# Side-chain swaps in a nanobody designed against bacterial phosphoribosyl-ATP pyrophosphatase

The starting design is a 116-residue nanobody modelled against bacterial phosphoribosyl-ATP pyrophosphatase, where it lies mainly along a helix near the N-terminus.

Target sequence: MTEQNHILDAVYGVILARKATQTENSYTASLMRKGLDSVLKKVGEEATELVIAGKGGVADEVVYEAADLFFHTLLLLSYQDIPLERVYTELRRRFGISGIDEKNSRTT

Starting nanobody: EVQLVESGGGLVQPGRSLTLSCAASGFTYRIIFMGWYRQAPGKQRELVAAIAGGIIEYADSVKGRFTISRDNAKNSIYLQMNSLRPEDTALYYCAAYAFYSTNPYWGQGTQVTVSS

A model of the two together, with the target as the first chain:
């Protein structure tokens, strides 16, 4: 098992797990039960809050709202069954970076 | 071939403890989540405990009684179950998500029965 998991990868794994159990009393499960439009609305709201925080110029507020936007973006990806890896691949393409070895690094 | 193998289930009296183990093998991509689910007869499968990177989560019903841990060298997770109650009786499954997918891999399950 590789130890290269970033915090966003870990958060995405938690979101996937929460999606898989509808009996969990969590924000993730609750929002997904409301449907796609509710998930999309949250993404738009958090993007707006980030804009407001950016205009305000207080770093901790920008960090807070950026984290919220990242979280709800991951939630949308999970809702639509889009692996987070697909986003990494697109970003690498934009920067001319060929694929990353995502397999576990092990001595065998 | 990808495998998740659970062990450690059994019949125990209320108030006693068990430790479940799950060993993962055959994964060629990063595992981004591992966790324990359980399913009692007539009920839906529920998340019991999870570990993803540095994130650890528990179902409310097991908080303070169960502890999940990970041994990265062995590609394994464990569930220490203390103060077991009859309502903890269930088939306990290990699950994992690989980085490239949104579908979990499941183990076969290990039965825990808590009865006098």
């Amino acid at each position: 098992m590789t130890e290269q998991n970033h915090i966003l990868d870990a958060v995405y794994g938690v979101i996937l797990a929460r999606k898989a159990t509808q009996t969990e009393n969590s924000y993730t499960a609750s929002l997904m039960r409301k449907g796609l439009d509710s998930v999309l609305k949250k993404v738009g709201e958090e993007a707006t809050e980030l804009v407001i925080a950016g205009k305000g110029g207080v770093a901790d507020e920008v960090v807070y709202e950026a984290a919220d936007l990242f979280f709800h973006t991951l939630l949308l990806l999970s809702y639509q069954d889009i692996p987070l890896e697909r986003v990494y691949t697109e970003l690498r393409r934009r920067f001319g970076i060929s694929g990353i070895d995502e397999k576990n690094s092990r001595t065998t | 071939e990808v495998q998740l193998v659970e062990s450690g289930g059994g019949l125990v009296q209320p108030g006693r403890s068990l430790t479940l183990s799950c060993a993962a093998s055959g994964f060629t991509y990063r595992i981004i989540f591992m966790g324990w689910y359980r399913q009692a007869p007539g009920k839906q499968r529920e998340l019991v405990a999870a570990i993803a990177g540095g994130i650890i989560e528990y179902a409310d019903s097991v908080k303070g009684r169960f502890t999940i841990s990970r041994d990265n060298a062995k590609n394994s997770i464990y569930l220490q179950m203390n103060s077991l109650r009859p309502e903890d009786t269930a088939l306990y499954y290990c699950a994992a998500y690989a980085f490239y997918s949104t579908n979990p891999y499941w183990g076969q399950g290990t039965q825990v029965t808590v009865s006098s």

All structures here are computed, and every verdict reflects a predicted interface score rather than a measured affinity. Numbering is sequential along each chain and follows no antibody scheme.

In CDR1, R30 forms salt bridges with target D9 and E102, while I32 and F33 rest on the helix around target G13. CDR2 sets A52 and I55 against target A10 and pairs E57 with target R18. From CDR3, Y97 covers target L16 and A17, F99 reaches target E85 and Y88, and T102 meets target D81 and P83.

Each candidate is built from, and compared with, the best design so far, called the parent sequence.

## Y29F/F33S

In CDR1, Y29 leans on target E102, and F33 covers target G13 and A17. With both swapped, predicted affinity rises, and this candidate becomes the parent sequence.

F29 only grazes target R106, S33 hydrogen-bonds to the backbone of target G13, and framework Y37 gains contact with target A20. Glycine leaves a helix backbone accessible, which may suit a small polar partner, though this pair cannot separate the two effects.

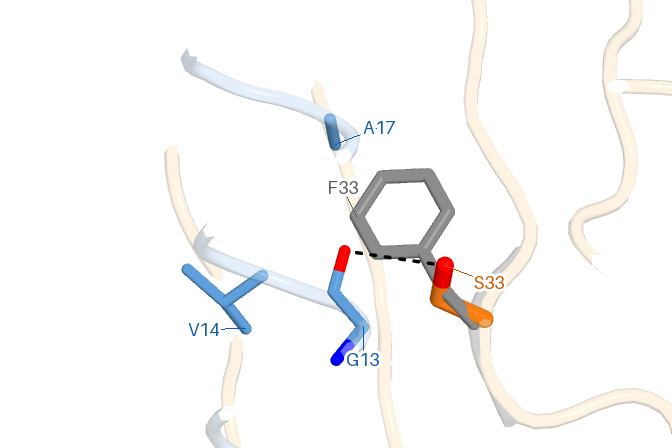
F33S beside target G13, V14 and A17, with the old side chain gray, the new one orange and target residues blue. Throughout, dashed lines are the polar contacts of just the one model drawn; a bond that most other predictions lack is treated as absent in the text.

## R30K

Binder R30 now forms salt bridges with target E3 and D9. Lysine in its place leaves the score about level, so arginine stays. K30 retains only the bridge to D9, suggesting that the link to E3 is dispensable.

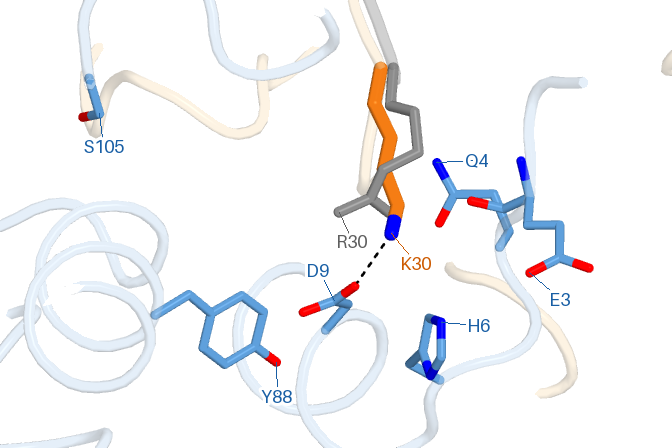
R30K with nearby target residues, including E3 and D9.

## A52L/T102N

A52 in CDR2 sits against target A10, while T102 in CDR3 touches target L16, D81 and P83. The double swap is far inferior by the score and is dropped.

No reliable binding geometry emerges, so the new contacts are unknown. Leucine may crowd the helix, but the asparagine could also contribute.

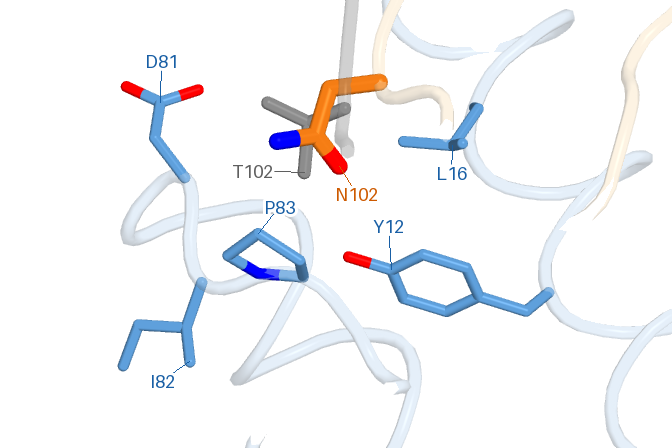
T102N among target Y12, L16, D81, I82 and P83.

## S101T

S101 in CDR3 only brushes target L16 and P83. Predicted affinity holds steady with threonine, and the parent sequence is unchanged.

T101 is just as peripheral, which probably explains why its extra methyl group matters little. Elsewhere, binder R30 gains a salt bridge to target E85 and binder I32 meets target D9, without evident benefit.

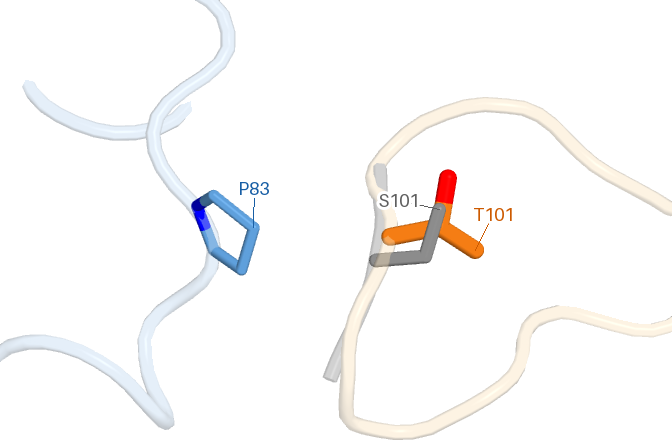
S101T next to target P83.

## A52V

This candidate changes only A52, the binder's contact with target A10. It is a much poorer predicted binder, so alanine is kept.

The nanobody cannot be placed with confidence. The likely reason is that CDR2 approaches the helix too closely to fit a branched side chain, which would also be consistent with the earlier leucine variant.

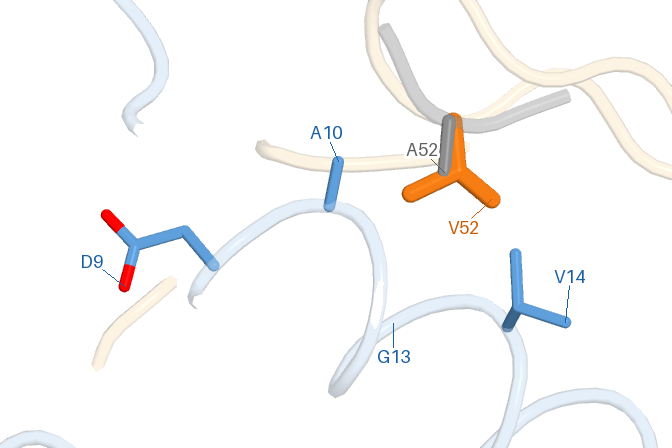
A52V facing target D9, A10, G13 and V14.

## R30N/Y97M

Binder R30 pairs with target E3 and D9, and Y97 in CDR3 lies over target L16 and A17. Predicted affinity falls sharply when both are replaced, and neither swap is carried forward.

There is no trustworthy pose to inspect. A positive charge and an aromatic ring disappear together, and either loss could matter.

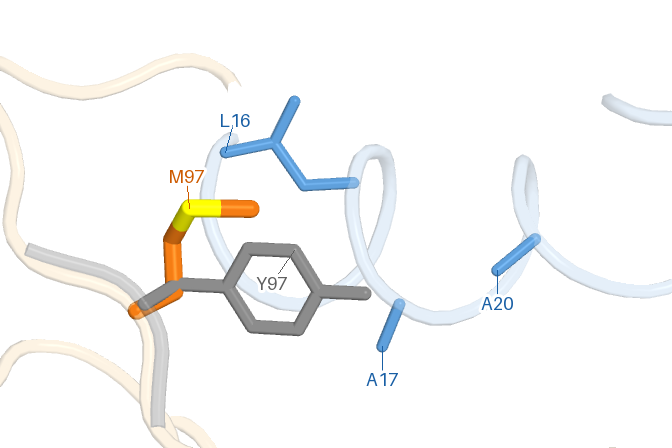
Y97M laid onto the parent sequence's pose, with target L16, A17 and A20.

## S33Y/G53F

Binder S33 hydrogen-bonds to the backbone of target G13, and G53 in CDR2 makes glancing contact with target A10. The candidate with rings at both sites underperforms badly in silico and is set aside.

Its placement is too uncertain to assign contacts. Added bulk may hold the loops off the helix, and the swaps also remove serine's short hydroxyl group and glycine's backbone freedom.

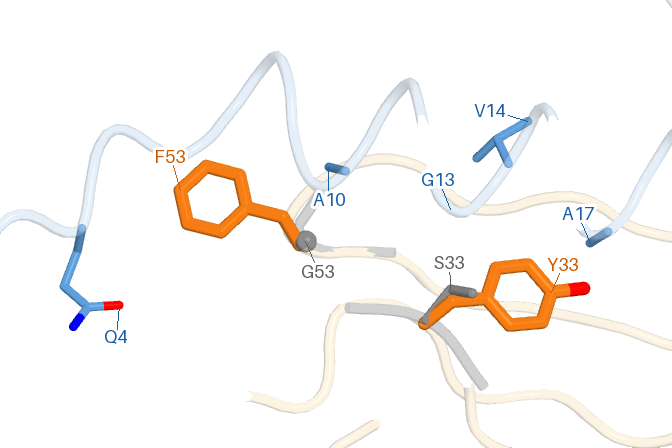
S33Y/G53F with target Q4, A10, G13, V14 and A17.

## F99L

F99 in CDR3 rests against target E85 and Y88. Leucine scores about the same, so the parent sequence keeps phenylalanine.

L99 preserves both contacts, adds target L84 and forms a backbone-to-backbone hydrogen bond with E85. Hydrophobic bulk seems sufficient here, with or without a ring.

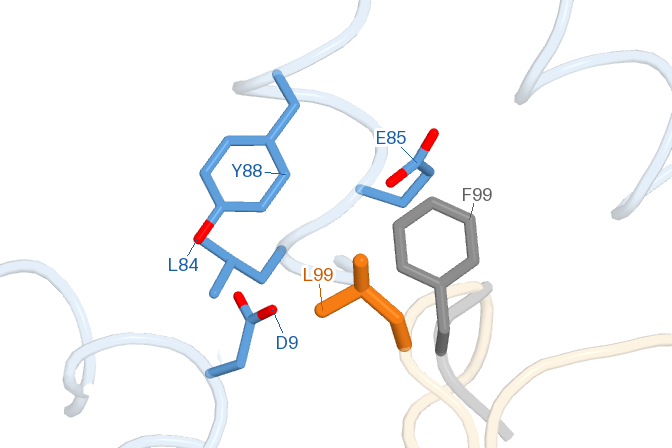
F99L near target D9, L84, E85 and Y88.

## E57Q/Y97M

E57 in CDR2 touches target V14 and forms a salt bridge with target R18, while binder Y97 covers target L16 and A17. Together, the swaps are predicted to destabilize the complex severely, and both are discarded.

The model gives no dependable pose. Neutral glutamine cannot keep the salt bridge, and Y97M has now appeared in two large losses, but neither swap is isolated.

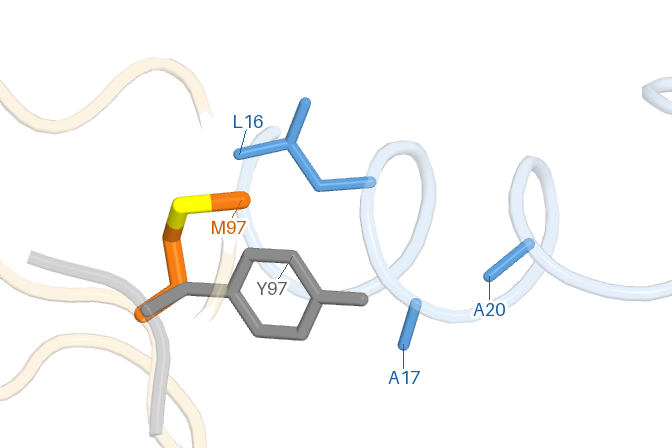
Y97M superimposed on the parent sequence's pose beside target L16, A17 and A20.

## R30N

Here binder R30, the partner of target E3 and D9, is replaced alone. The candidate is inferior by the score, and arginine remains.

N30 has no persistent target contact, although framework R45 picks up target Q22. Since lysine is tolerated, the lost charge and reach are the likely cause. The drop is smaller than with R30N/Y97M, implying that methionine adds its own cost in that pair.

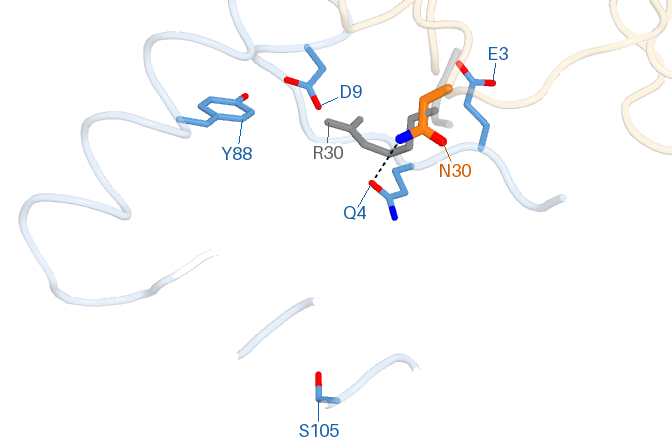
R30N with surrounding target residues, including E3, Q4 and D9.

## Y100R

Y100 in CDR3 lies against target E85. Arginine makes no appreciable difference to predicted affinity and is not adopted.

R100 still touches E85 but forms no salt bridge with it, while binder R30 gains a hydrogen bond to target N5. Placing opposite charges side by side does not guarantee that they pair.

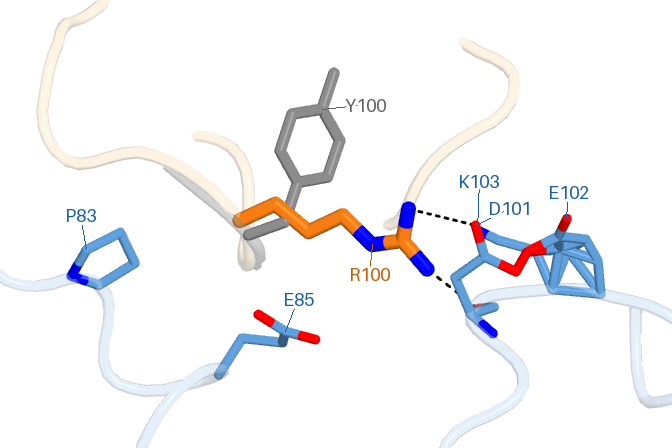
Y100R near target residues including P83, E85 and E102.

## F29I/S101L

Both binder positions make marginal contact, F29 with target R106 and S101 with target L16 and P83. This candidate underperforms in silico, leaving the parent sequence in place.

I29 skims target S105, and L101 remains at the edge of L16 and P83. These contacts do not explain the loss or show which swap causes it.

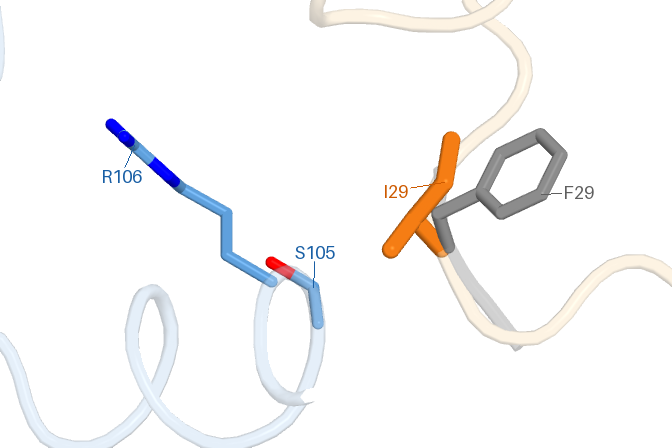
F29I beside target S105 and R106.

## Y97F

Binder Y97 lies on target L16 and A17, and this swap removes only its hydroxyl. The result is a better predicted binder and becomes the parent sequence.

F97 keeps both contacts and extends to target A20. Framework Q44 now meets target T23, framework R45 makes a backbone hydrogen bond with target T21, and binder T102 reaches target I82. A fully nonpolar ring probably suits this leucine and alanine patch, and may let the framework settle closer.

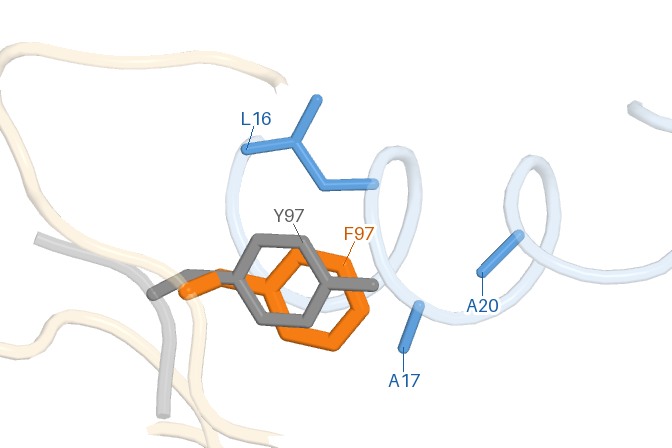
Y97F against target L16, A17 and A20.

## Y100N

Binder Y100, which touches target E85, is shortened to asparagine. The candidate outperforms the parent sequence in silico and replaces it.

N100 touches the same residue, so the contacts leave the gain unexplained. A compact polar group may fit this loop better than tyrosine or arginine, although arginine was assessed before Y97F was present.

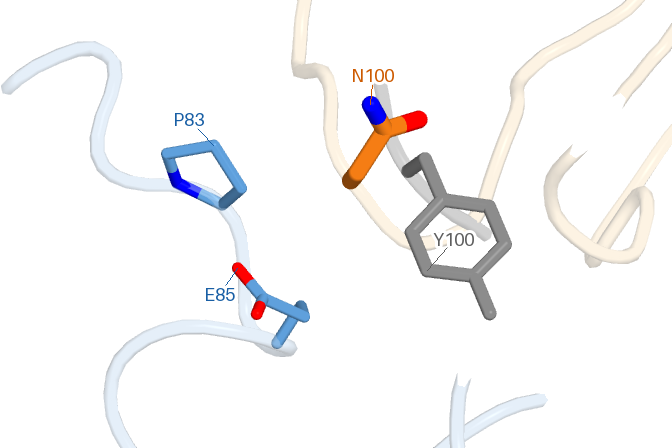
Y100N alongside target P83 and E85.

## F29Y

Binder F29 now rests on target K103, and this swap restores the starting tyrosine. The score is essentially unchanged, so phenylalanine stays.

Y29 touches target E102 as well as K103. This indifference to the hydroxyl hints that F33S drives the gain from Y29F/F33S, though the surrounding sequence has since changed.

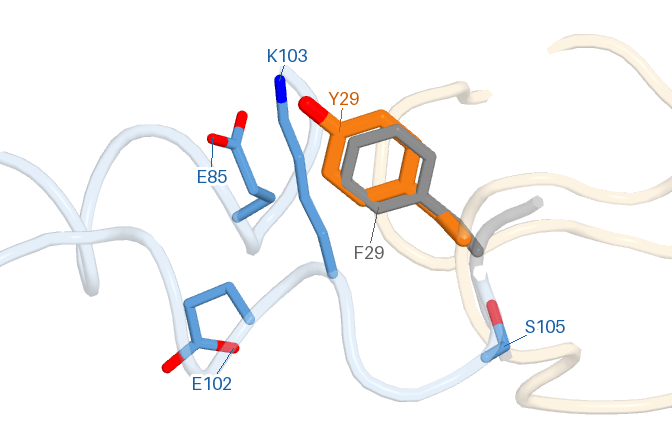
F29Y with target E85, E102, K103 and S105.

## R30G/T102I

Binder R30 forms a salt bridge with target D9. Binder T102 nestles among target L16, D81, I82 and P83, hydrogen-bonding to D81. Predicted affinity falls with the two swaps, and neither is kept.

G30 has no lasting contact, while I102 retains its neighbours but loses the hydrogen bond. Binder F99 and N100 also lose touch with target L84 and E85, respectively. Removing the charge is a plausible cause, given R30N, but isoleucine's share is unknown.

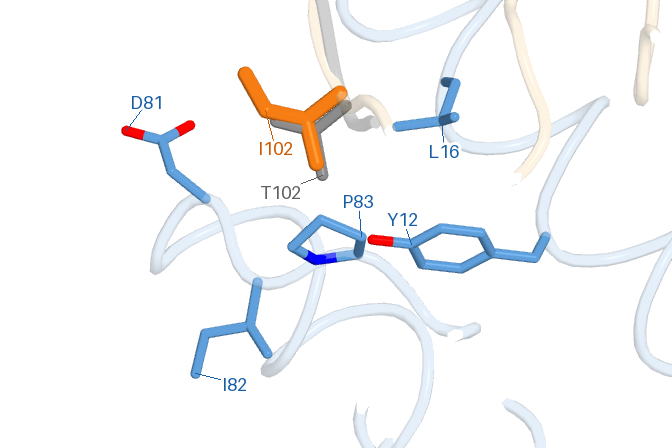
T102I among target Y12, L16, D81, I82 and P83.

## Y29F/F33S/Y97F/Y100N and what the target wants

The top-ranked design carries these four swaps. It is far superior to the start by the score, and its interface is predicted with moderate confidence.

Final nanobody: EVQLVESGGGLVQPGRSLTLSCAASGFTFRIISMGWYRQAPGKQRELVAAIAGGIIEYADSVKGRFTISRDNAKNSIYLQMNSLRPEDTALYYCAAFAFNSTNPYWGQGTQVTVSS

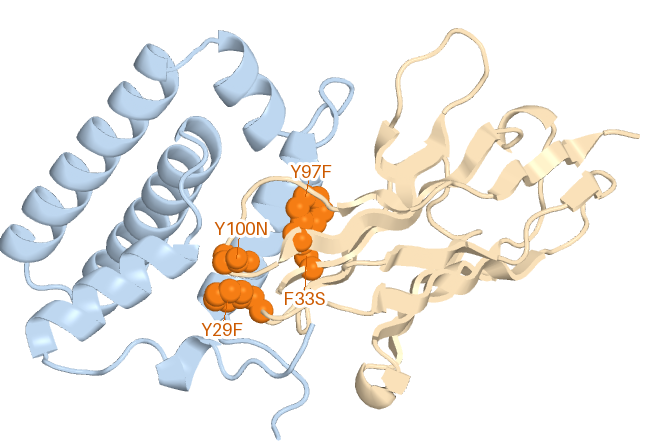
The final complex, with the target pale blue, the binder pale orange and side chains that differ from the start as orange spheres.

The predictions favor small binder residues against the target's first helix: alanine at 52 opposite A10, and probably serine at 33 bonding to the G13 backbone. Further along, they prefer phenylalanine at 97 over target L16, A17 and A20, with framework Y37, Q44 and R45 extending the interface toward target T21 and T23.

A long cation at binder position 30, either arginine or lysine, suits target D9. Binder position 99 accepts phenylalanine or leucine, 100 scores best with asparagine, and 29 takes either phenylalanine or tyrosine. Binder E57 and T102 make polar links to target R18 and D81 and seem worth keeping, although each was changed only alongside another swap.

The predictions argue most clearly against enlarging binder position 52 or removing the charge at 30. On evidence from paired swaps, they also disfavor methionine at 97 and the combinations S33Y/G53F and F29I/S101L.